The target is a HicA-family toxin of an addiction module from the Patescibacteria group, possibly one domain of the full protein: MPKLPVVSARKLIKVLRKKGFELDHSTGSHHIFRHPLTKLRASVPIHHGKDLGRGLTLAILKDAKITPKEFVTLL

The starting binder is a miniprotein of 94 residues: MKELERFKERVIEFLRRRGVRVSSKSDVFVEYDPDDPGDSMYFVNIVLPGASEREAERASKLAVKEFPQFPVPAEFLSRLGLEGNELILQVQAQ

Folding the sequences together gives this model.
């Protein structure tokens, strides 16, 4: 079982930036981050006052090729 | 918040000069984490009246390219109380 903490979109975005992702654009509440070298992308929904669910967080990390271990370390 | 409003107005002016219609409903807001006050995220919300999703995406890409979130001038971020690139531009169709 993954031991991924429940985190805010803000914390996930900070980790994406530490891994070299940059904001590409937004559509509504979804913010599209892209890595300029790998071309990987991650779509992060931001809803006021709400943490991301663990399943969604894992899916975003998978798209960004960031392991849960790396994620926890970079928090 | 005055500096965040001024930044919003600079983005609006930039977009308007490129023929993008921007609504007066555009605003700024902050997402706070009460358990970690230093982990705040600032948003500039740009509303495009009558725009398609494609048009909003194009405008978002223009604005993000012109006003990069990292590196943004450190003195600008400091005056807003931001650390790093914790400022996000949102562009949405209305």
């Amino acid at each position: 079982m993954p031991k991924l903490p429940v985190v805010s979109a803000r914390k996930l975005i900070k980790v994406l930036r530490k891994k070299g992702f940059e904001l590409d654009h937004s559509t509504g509440s979804h913010h599209i981050f892209r890595h300029p070298l790998t071309k990987l992308r991650a779509s992060v929904p931001i809803h006021h006052g709400k943490d991301l669910g663990r399943g969604l967080t894992l899916a975003i990390l998978k798209d960004a090729k960031i392991t849960p271990k790396e994620f926890v370390t970079l928090l | 918040m005055k500096e965040l409003e001024r930044f919003k107005e600079r983005v609006i002016e930039f977009l308007r000069r490129r023929g993008v219609r921007v609504s007066s409903k555009s605003d700024v807001f902050v997402e706070y984490d009460p358990d970690d006050p230093g982990d705040s995220m600032y948003f500039v919300n740009i509303v495009l009246p009558g725009a398609s999703e494609r048009e909003a995406e194009r405008a978002s890409k223009l604005a993000v390219k012109e006003f990069p979130q990292f590196p943004v001038p450190a003195e600008f971020l400091s005056r807003l109380g931001l650390e790093g690139n914790e400022l996000i531009l949102q562009v949405q169709a209305q």

The site on the target has three parts. A helix presents Ile13 among the basic side chains of Arg10, Lys11, Lys14 and Arg17. Beside it, strands carry the stretch from Glu22 to Thr27, along with His31 and Phe33, and loops contribute Gly28, Ile46, His48 and Gly49. All structures and binding effects described here are inferred by computation, not observed in experiments.

Each design is made from, and compared with, the best one so far, called the template. The starting binder, which has no reliably modelled position on the target, is the first template.

The first design combines F29Q, in the binder's first strand, with K61N, in its second helix, and is disfavored by the calculation. An aromatic ring and a positive charge give way to neutral amides. Neither version docks convincingly, so no contact can account for the difference.

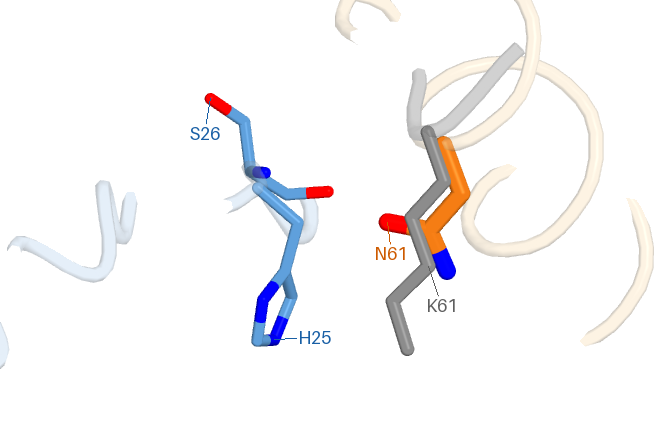
The K61N replacement is shown with target His25 and Ser26, with the old side chain gray, the new one orange and target residues blue, as in all close-ups. In every panel, a dashed line is a polar contact in that particular model; some don't hold up in repeat predictions, and the text doesn't count them.

Pairing F29T with I88M, in the third strand, is predicted to strengthen binding, and a defined complex now emerges. Binder Met88 lies against target His31 and Phe33, while binder Thr29 makes no consistent contact. A flexible, unbranched methionine plausibly fits these rings well, although threonine could help indirectly through its preference for strands. Both replacements enter the template.

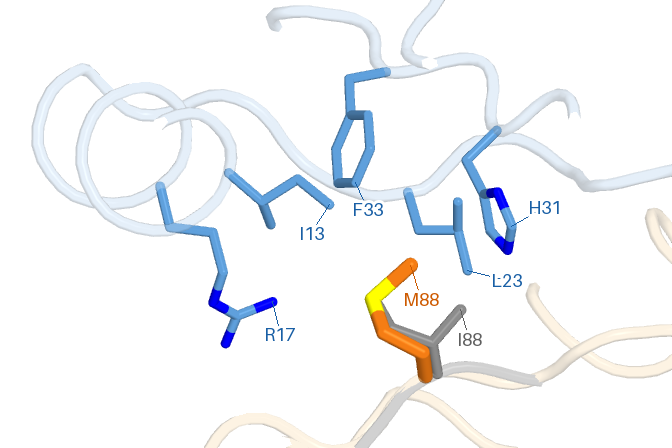
The I88M replacement is shown with target Ile13, Arg17, Leu23, His31 and Phe33.

With E31R in the first strand and D33G in the adjoining loop, predicted affinity falls. In the template, binder Glu31 rests against target His48 and hydrogen-bonds to it and to the backbone of Gly49, whereas binder Asp33 has no regular partner. The new design cannot be placed reliably. Losing those hydrogen bonds may contribute, as may removing two acids opposite a basic surface.

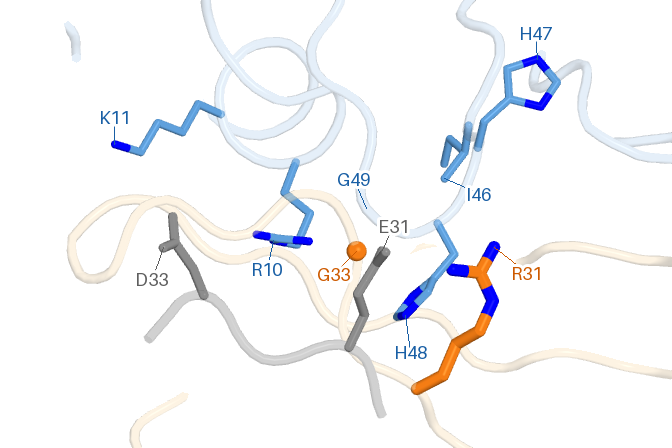
The E31R and D33G replacements are overlaid on the earlier pose, with target Arg10, Lys11, Ile46, His47, His48 and Gly49.

Q69E, in a loop, and Q92R, in the third strand, leave predicted affinity essentially unchanged. Binder position 69 stays clear of the target, and Arg92 gives up the glutamine's marginal contact with target Gly28. Salt bridges appear elsewhere, from binder Asp33 to target Lys11 and from binder Lys65 to target Asp24, without net benefit. The template stays as it is.

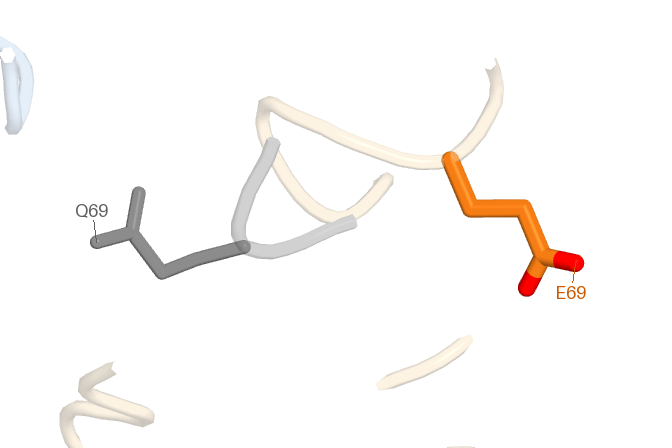
The Q69E replacement is shown, with no target residue near enough to be drawn.

M41V, in the second strand, together with K61H is expected to reduce affinity. Binder Met41 lies against target Arg10 and Ile46 in the template, and binder Lys61 against target His25. After replacement, no dependable complex is found. Both new side chains are shorter and less flexible and may fail to reach these partners, but their effects cannot be separated.

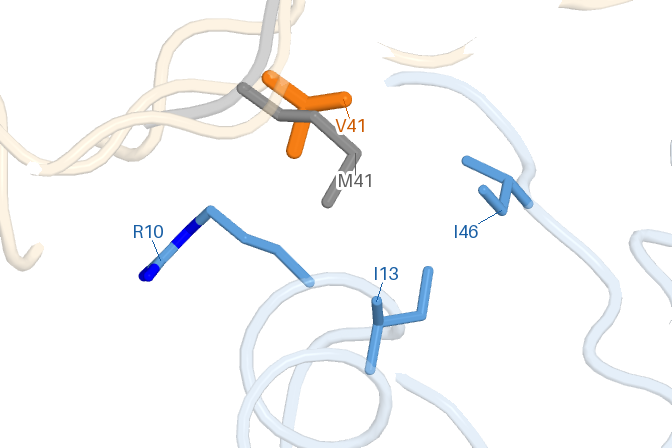
The M41V replacement is shown with target Arg10, Ile13 and Ile46.

The calculation rates E31Q with E86N, in the third strand, about level with the template. Binder Gln31 still touches target His48 but lacks the glutamate's hydrogen bonds. Binder Asn86 leans on target Arg10 and gives up the salt bridge to Arg17. New salt bridges, from binder Asp39 to target Lys11 and from binder Lys61 to target Asp24, may compensate. Neither acid seems indispensable here, though the template keeps both.

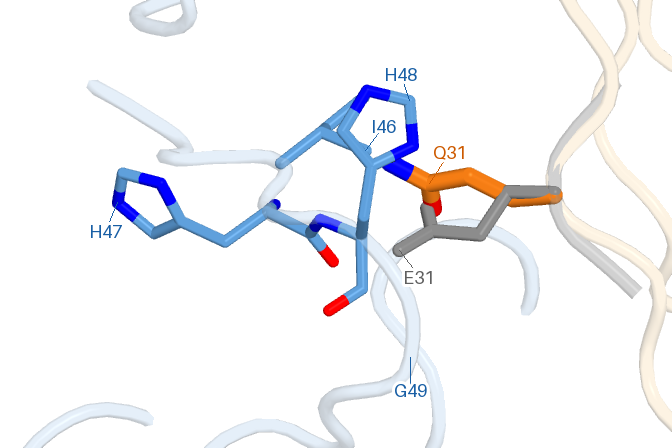
The E31Q replacement is shown with target Ile46, His47, His48 and Gly49.

A design with F43Y in the second strand and A56V in the second helix is favored by the calculation. Valine sits against target Thr27, which alanine only grazes. Tyrosine trades the phenylalanine's contact with target Ile46 for light touches on Arg10 and His48. The binder also shifts, bringing its Asp33 to target Arg10 and Lys11 and the backbone of its Asp39 to target Lys14, while some contacts with target Leu23, Ser26 and His48 lapse. The gain may stem from this repositioning as much as from either side chain. Both replacements are carried forward.

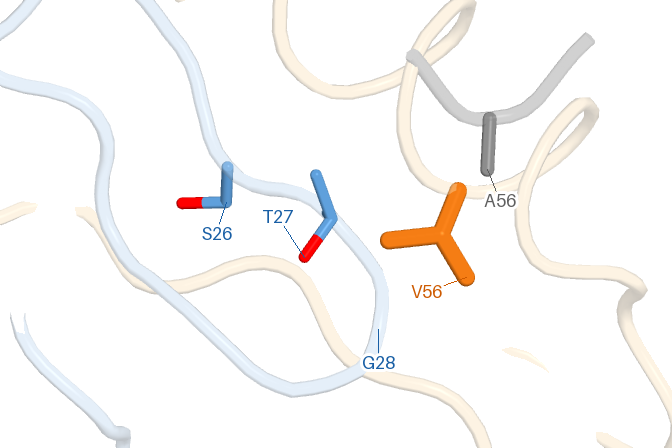
The A56V replacement is shown with target Ser26, Thr27 and Gly28.

S60Y alone, in the second helix, is predicted to weaken binding greatly. Binder Ser60 nestles against target His25 and Ser26 and hydrogen-bonds to the backbone of Ser26. With tyrosine, the binder has no well-defined position. The large ring probably cannot fit where helix and strand meet so closely, and its hydroxyl lies too far out to stand in for that of serine.

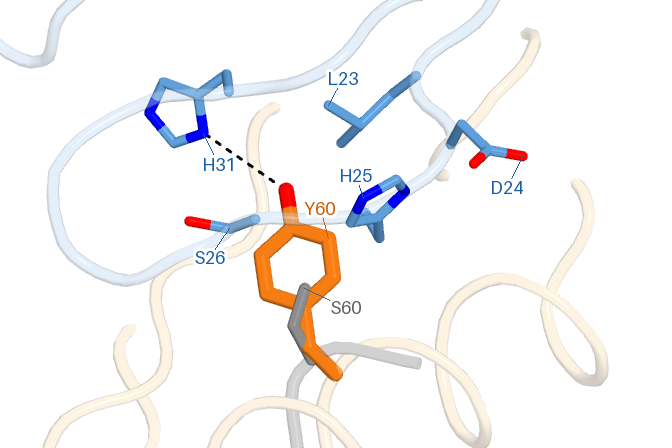
The S60Y replacement is shown with target Leu23, Asp24, His25, Ser26 and His31.

Predicted affinity falls when M41I is joined with E86D. Binder residue 41 keeps its contact with target Arg10 but exchanges Lys14 for Ile13. Binder Asp86 forms salt bridges with target Lys14 and Arg17, where glutamate pairs only with Arg17. Against this, binder Phe70 leaves target Ile13 and Arg17, and the backbone bond from binder Asp39 to target Lys14 disappears. These losses may outweigh the added charge pairing and the contacts gained elsewhere.

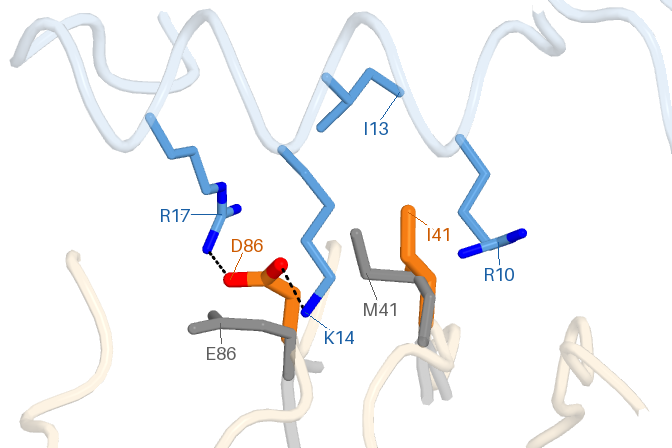
The M41I and E86D replacements are shown with target Arg10, Ile13, Lys14 and Arg17.

The single loop replacement P71A is expected to enhance affinity substantially. Proline presses against target Arg17 and Glu22, whereas alanine hydrogen-bonds to Arg17 through its backbone. Removing the rigid ring probably lets the loop settle into a better geometry. Farther away, binder Tyr43 meets target Ile46 and binder Glu31 bonds to the backbone of target Gly49, although links to target Lys11 and Lys14 are lost. Ala71 joins the template.

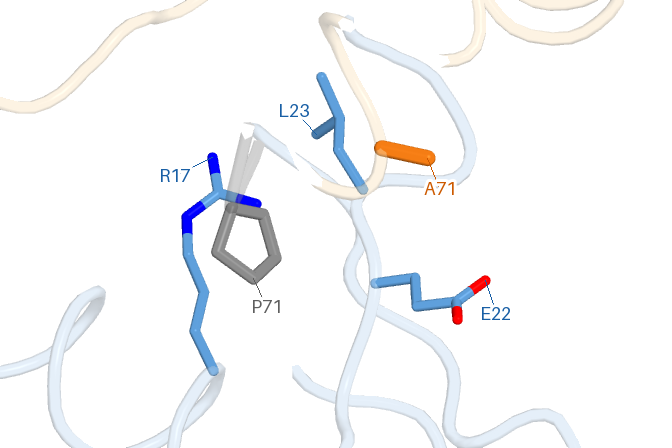
The P71A replacement is shown with target Arg17, Glu22 and Leu23.

D33S with Q90H, in the third strand, is strongly disfavored by the calculation. Binder Asp33 now forms a salt bridge with target Arg10, which neutral serine cannot replace; it merely brushes target His48 and Gly49. Binder His90 keeps the glutamine's contact with target His31, reaches Ile46 and bonds to the backbone of Gly28. Yet binder Glu31, Asp39 and Tyr43 all lose contacts, suggesting that a local gain comes at the expense of the wider fit.

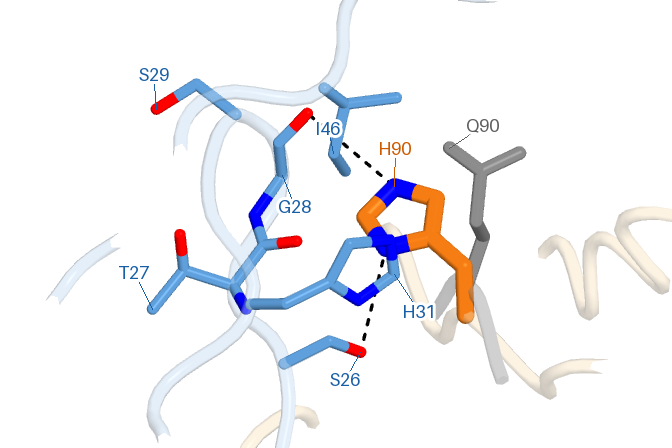
The Q90H replacement is shown with target Ser26, Thr27, Gly28, Ser29, His31 and Ile46.

Two adjacent replacements in the third strand, L89G and Q90S, lower predicted affinity sharply. In the template, the backbone of binder Leu89 hydrogen-bonds to target Ser26 and His31, and binder Gln90 lies against that histidine. The new design has no reliable docking position. Glycine retains the backbone groups, but its flexibility may loosen the strand that presents them, and serine offers less surface than glutamine.

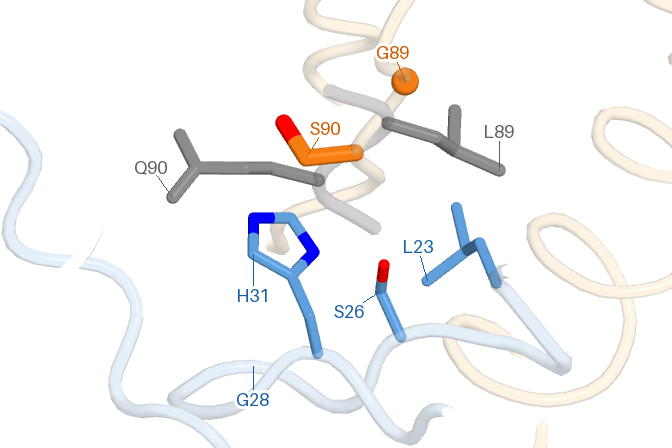
The L89G and Q90S replacements are shown with target Leu23, Ser26, Gly28 and His31.

F70Y, in a loop, and L87E, in the third strand, are together predicted to weaken binding markedly. Tyrosine loses the phenylalanine's faint contacts with target Arg17 and Leu23. Binder residue 87 keeps its backbone bond to target Arg17, but the glutamate adds no salt bridge. The binder shifts, and its links to target Arg10, Ile46 and Gly49 break. Making these two hydrophobic positions more polar may disturb the binder's own packing.

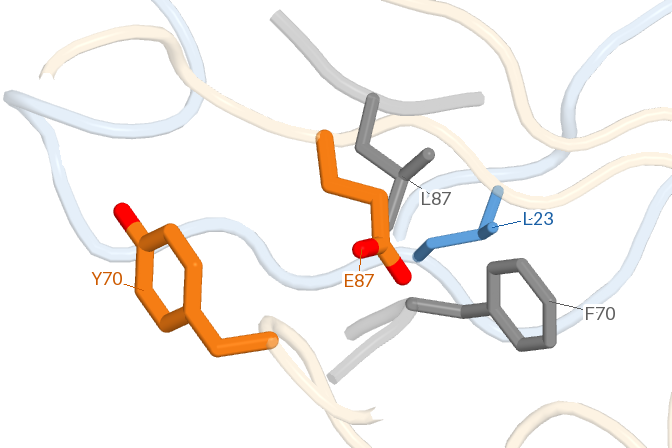
The L87E and F70Y replacements are shown with target Leu23.

On its own, S60A is expected to reduce affinity considerably. Without the hydroxyl, binder residue 60 loses its bond to the backbone of target Ser26 and its contact with His25, and only skims Ser26. Backbone bonds from binder Gly84 to target Lys14 and from binder Val91 to target Ser26 also vanish. Taken with S60Y, this suggests that the position needs both small size and a well-placed hydroxyl.

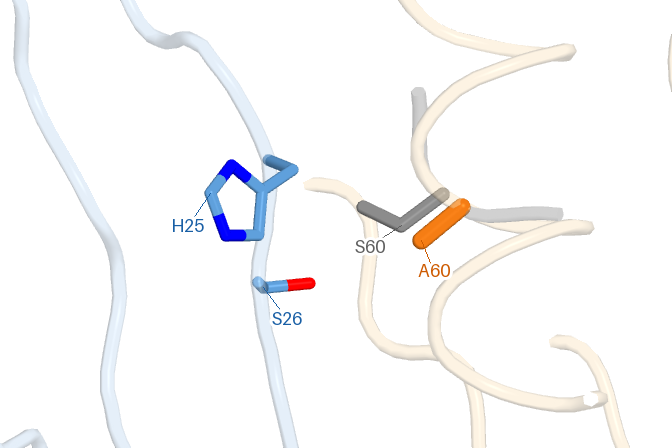
The S60A replacement is shown with target His25 and Ser26.

Predicted affinity rises with V56P and E86D. Proline gives up the valine's contact with target Thr27 and only grazes Ser26, but neighboring binder Glu57 gains a hydrogen bond to target His25. Binder Asp86 preserves the salt bridge to target Arg17 and lies against it instead of Arg10. Binder Asp33 regains target Lys11, while the backbone bonds of binder Gly84 and Val91 are lost. A small reseating may explain the gain, but E86D also appears in a disfavored design, and neither replacement is tested alone. Both pass into the template.

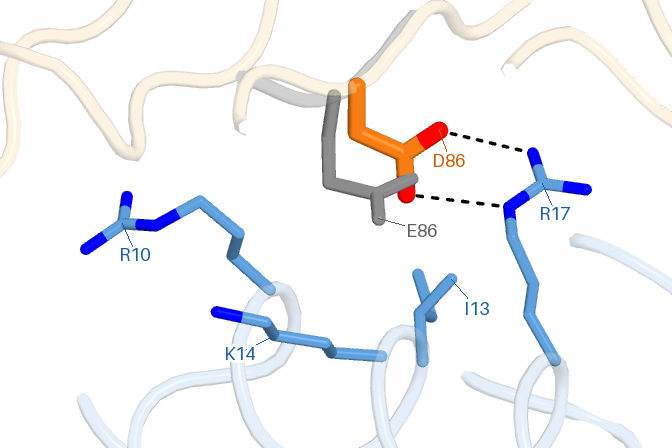
The E86D replacement is shown with target Arg10, Ile13, Lys14 and Arg17.

The loop replacements D39L and A71D are heavily disfavored by the calculation. Binder Asp39 has a salt bridge to target Lys14 and a backbone bond to target Arg10; leucine keeps only a slight touch on Arg10. Binder Asp71 retains the backbone bond to target Arg17, but loses the alanine's main-chain pairing with Leu23 and brings its charge close to Glu22. Lost attraction and new repulsion could both contribute, and the template is unchanged.

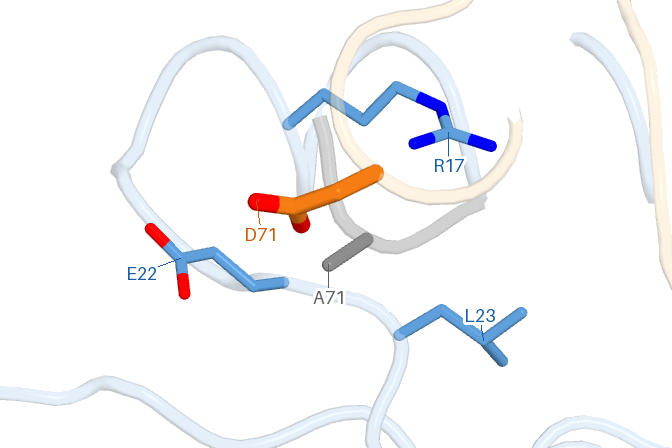
The A71D replacement is shown with target Arg17, Glu22 and Leu23.

The best design overall carries F29T, F43Y, A56P, P71A, E86D and I88M. It has a confidently modelled interface and is predicted to bind far more strongly than the starting binder: MKELERFKERVIEFLRRRGVRVSSKSDVTVEYDPDDPGDSMYYVNIVLPGASEREPERASKLAVKEFPQFAVPAEFLSRLGLEGNDLMLQVQAQ

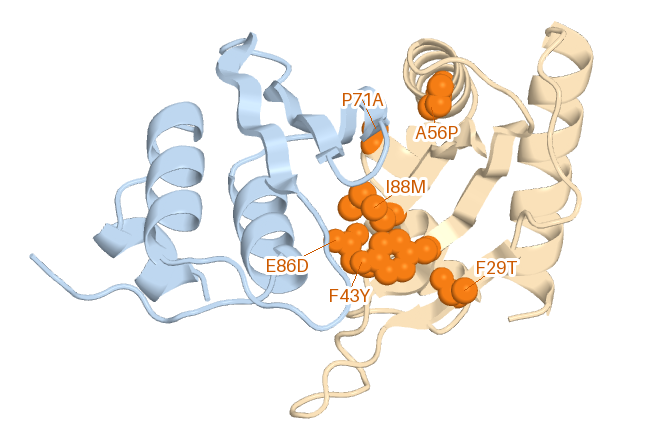
The whole final complex is shown with the target pale blue, the binder pale orange and the side chains that differ from the start as orange spheres.

For this target, the predictions favor a hydrophobic contact flanked by close hydrogen bonds and acidic groups. Binder Met88 lies against target Ile13, Leu23, His31 and Phe33, and the backbones of its neighbors Leu87 and Leu89 bond to target Arg17 and His31. Binder Asp33, Asp39 and Asp86 meet the basic target helix, although position 86 can tolerate an amide. Binder Met41 adds a long, flexible side chain at target Arg10, and binder Glu31 and Tyr43 engage the target loop around Ile46 and His48. Along the target strand, binder Glu57 and Lys61 meet His25, and binder Val64 covers Leu23 and Asp24.

The clearest predicted preferences, each supported by single replacements, are for serine at binder position 60, bonding to the backbone of target Ser26, and for alanine over proline at position 71, where the backbone approaches target Arg17 and Leu23. The calculations argue against adding bulk or removing the hydroxyl at 60. Less certainly, because the evidence comes from paired replacements, they also argue against an acid at 71, a β-branched residue at 41, glycine or an acid in place of the third strand's leucines, and the loss of the acids at 33 and 39.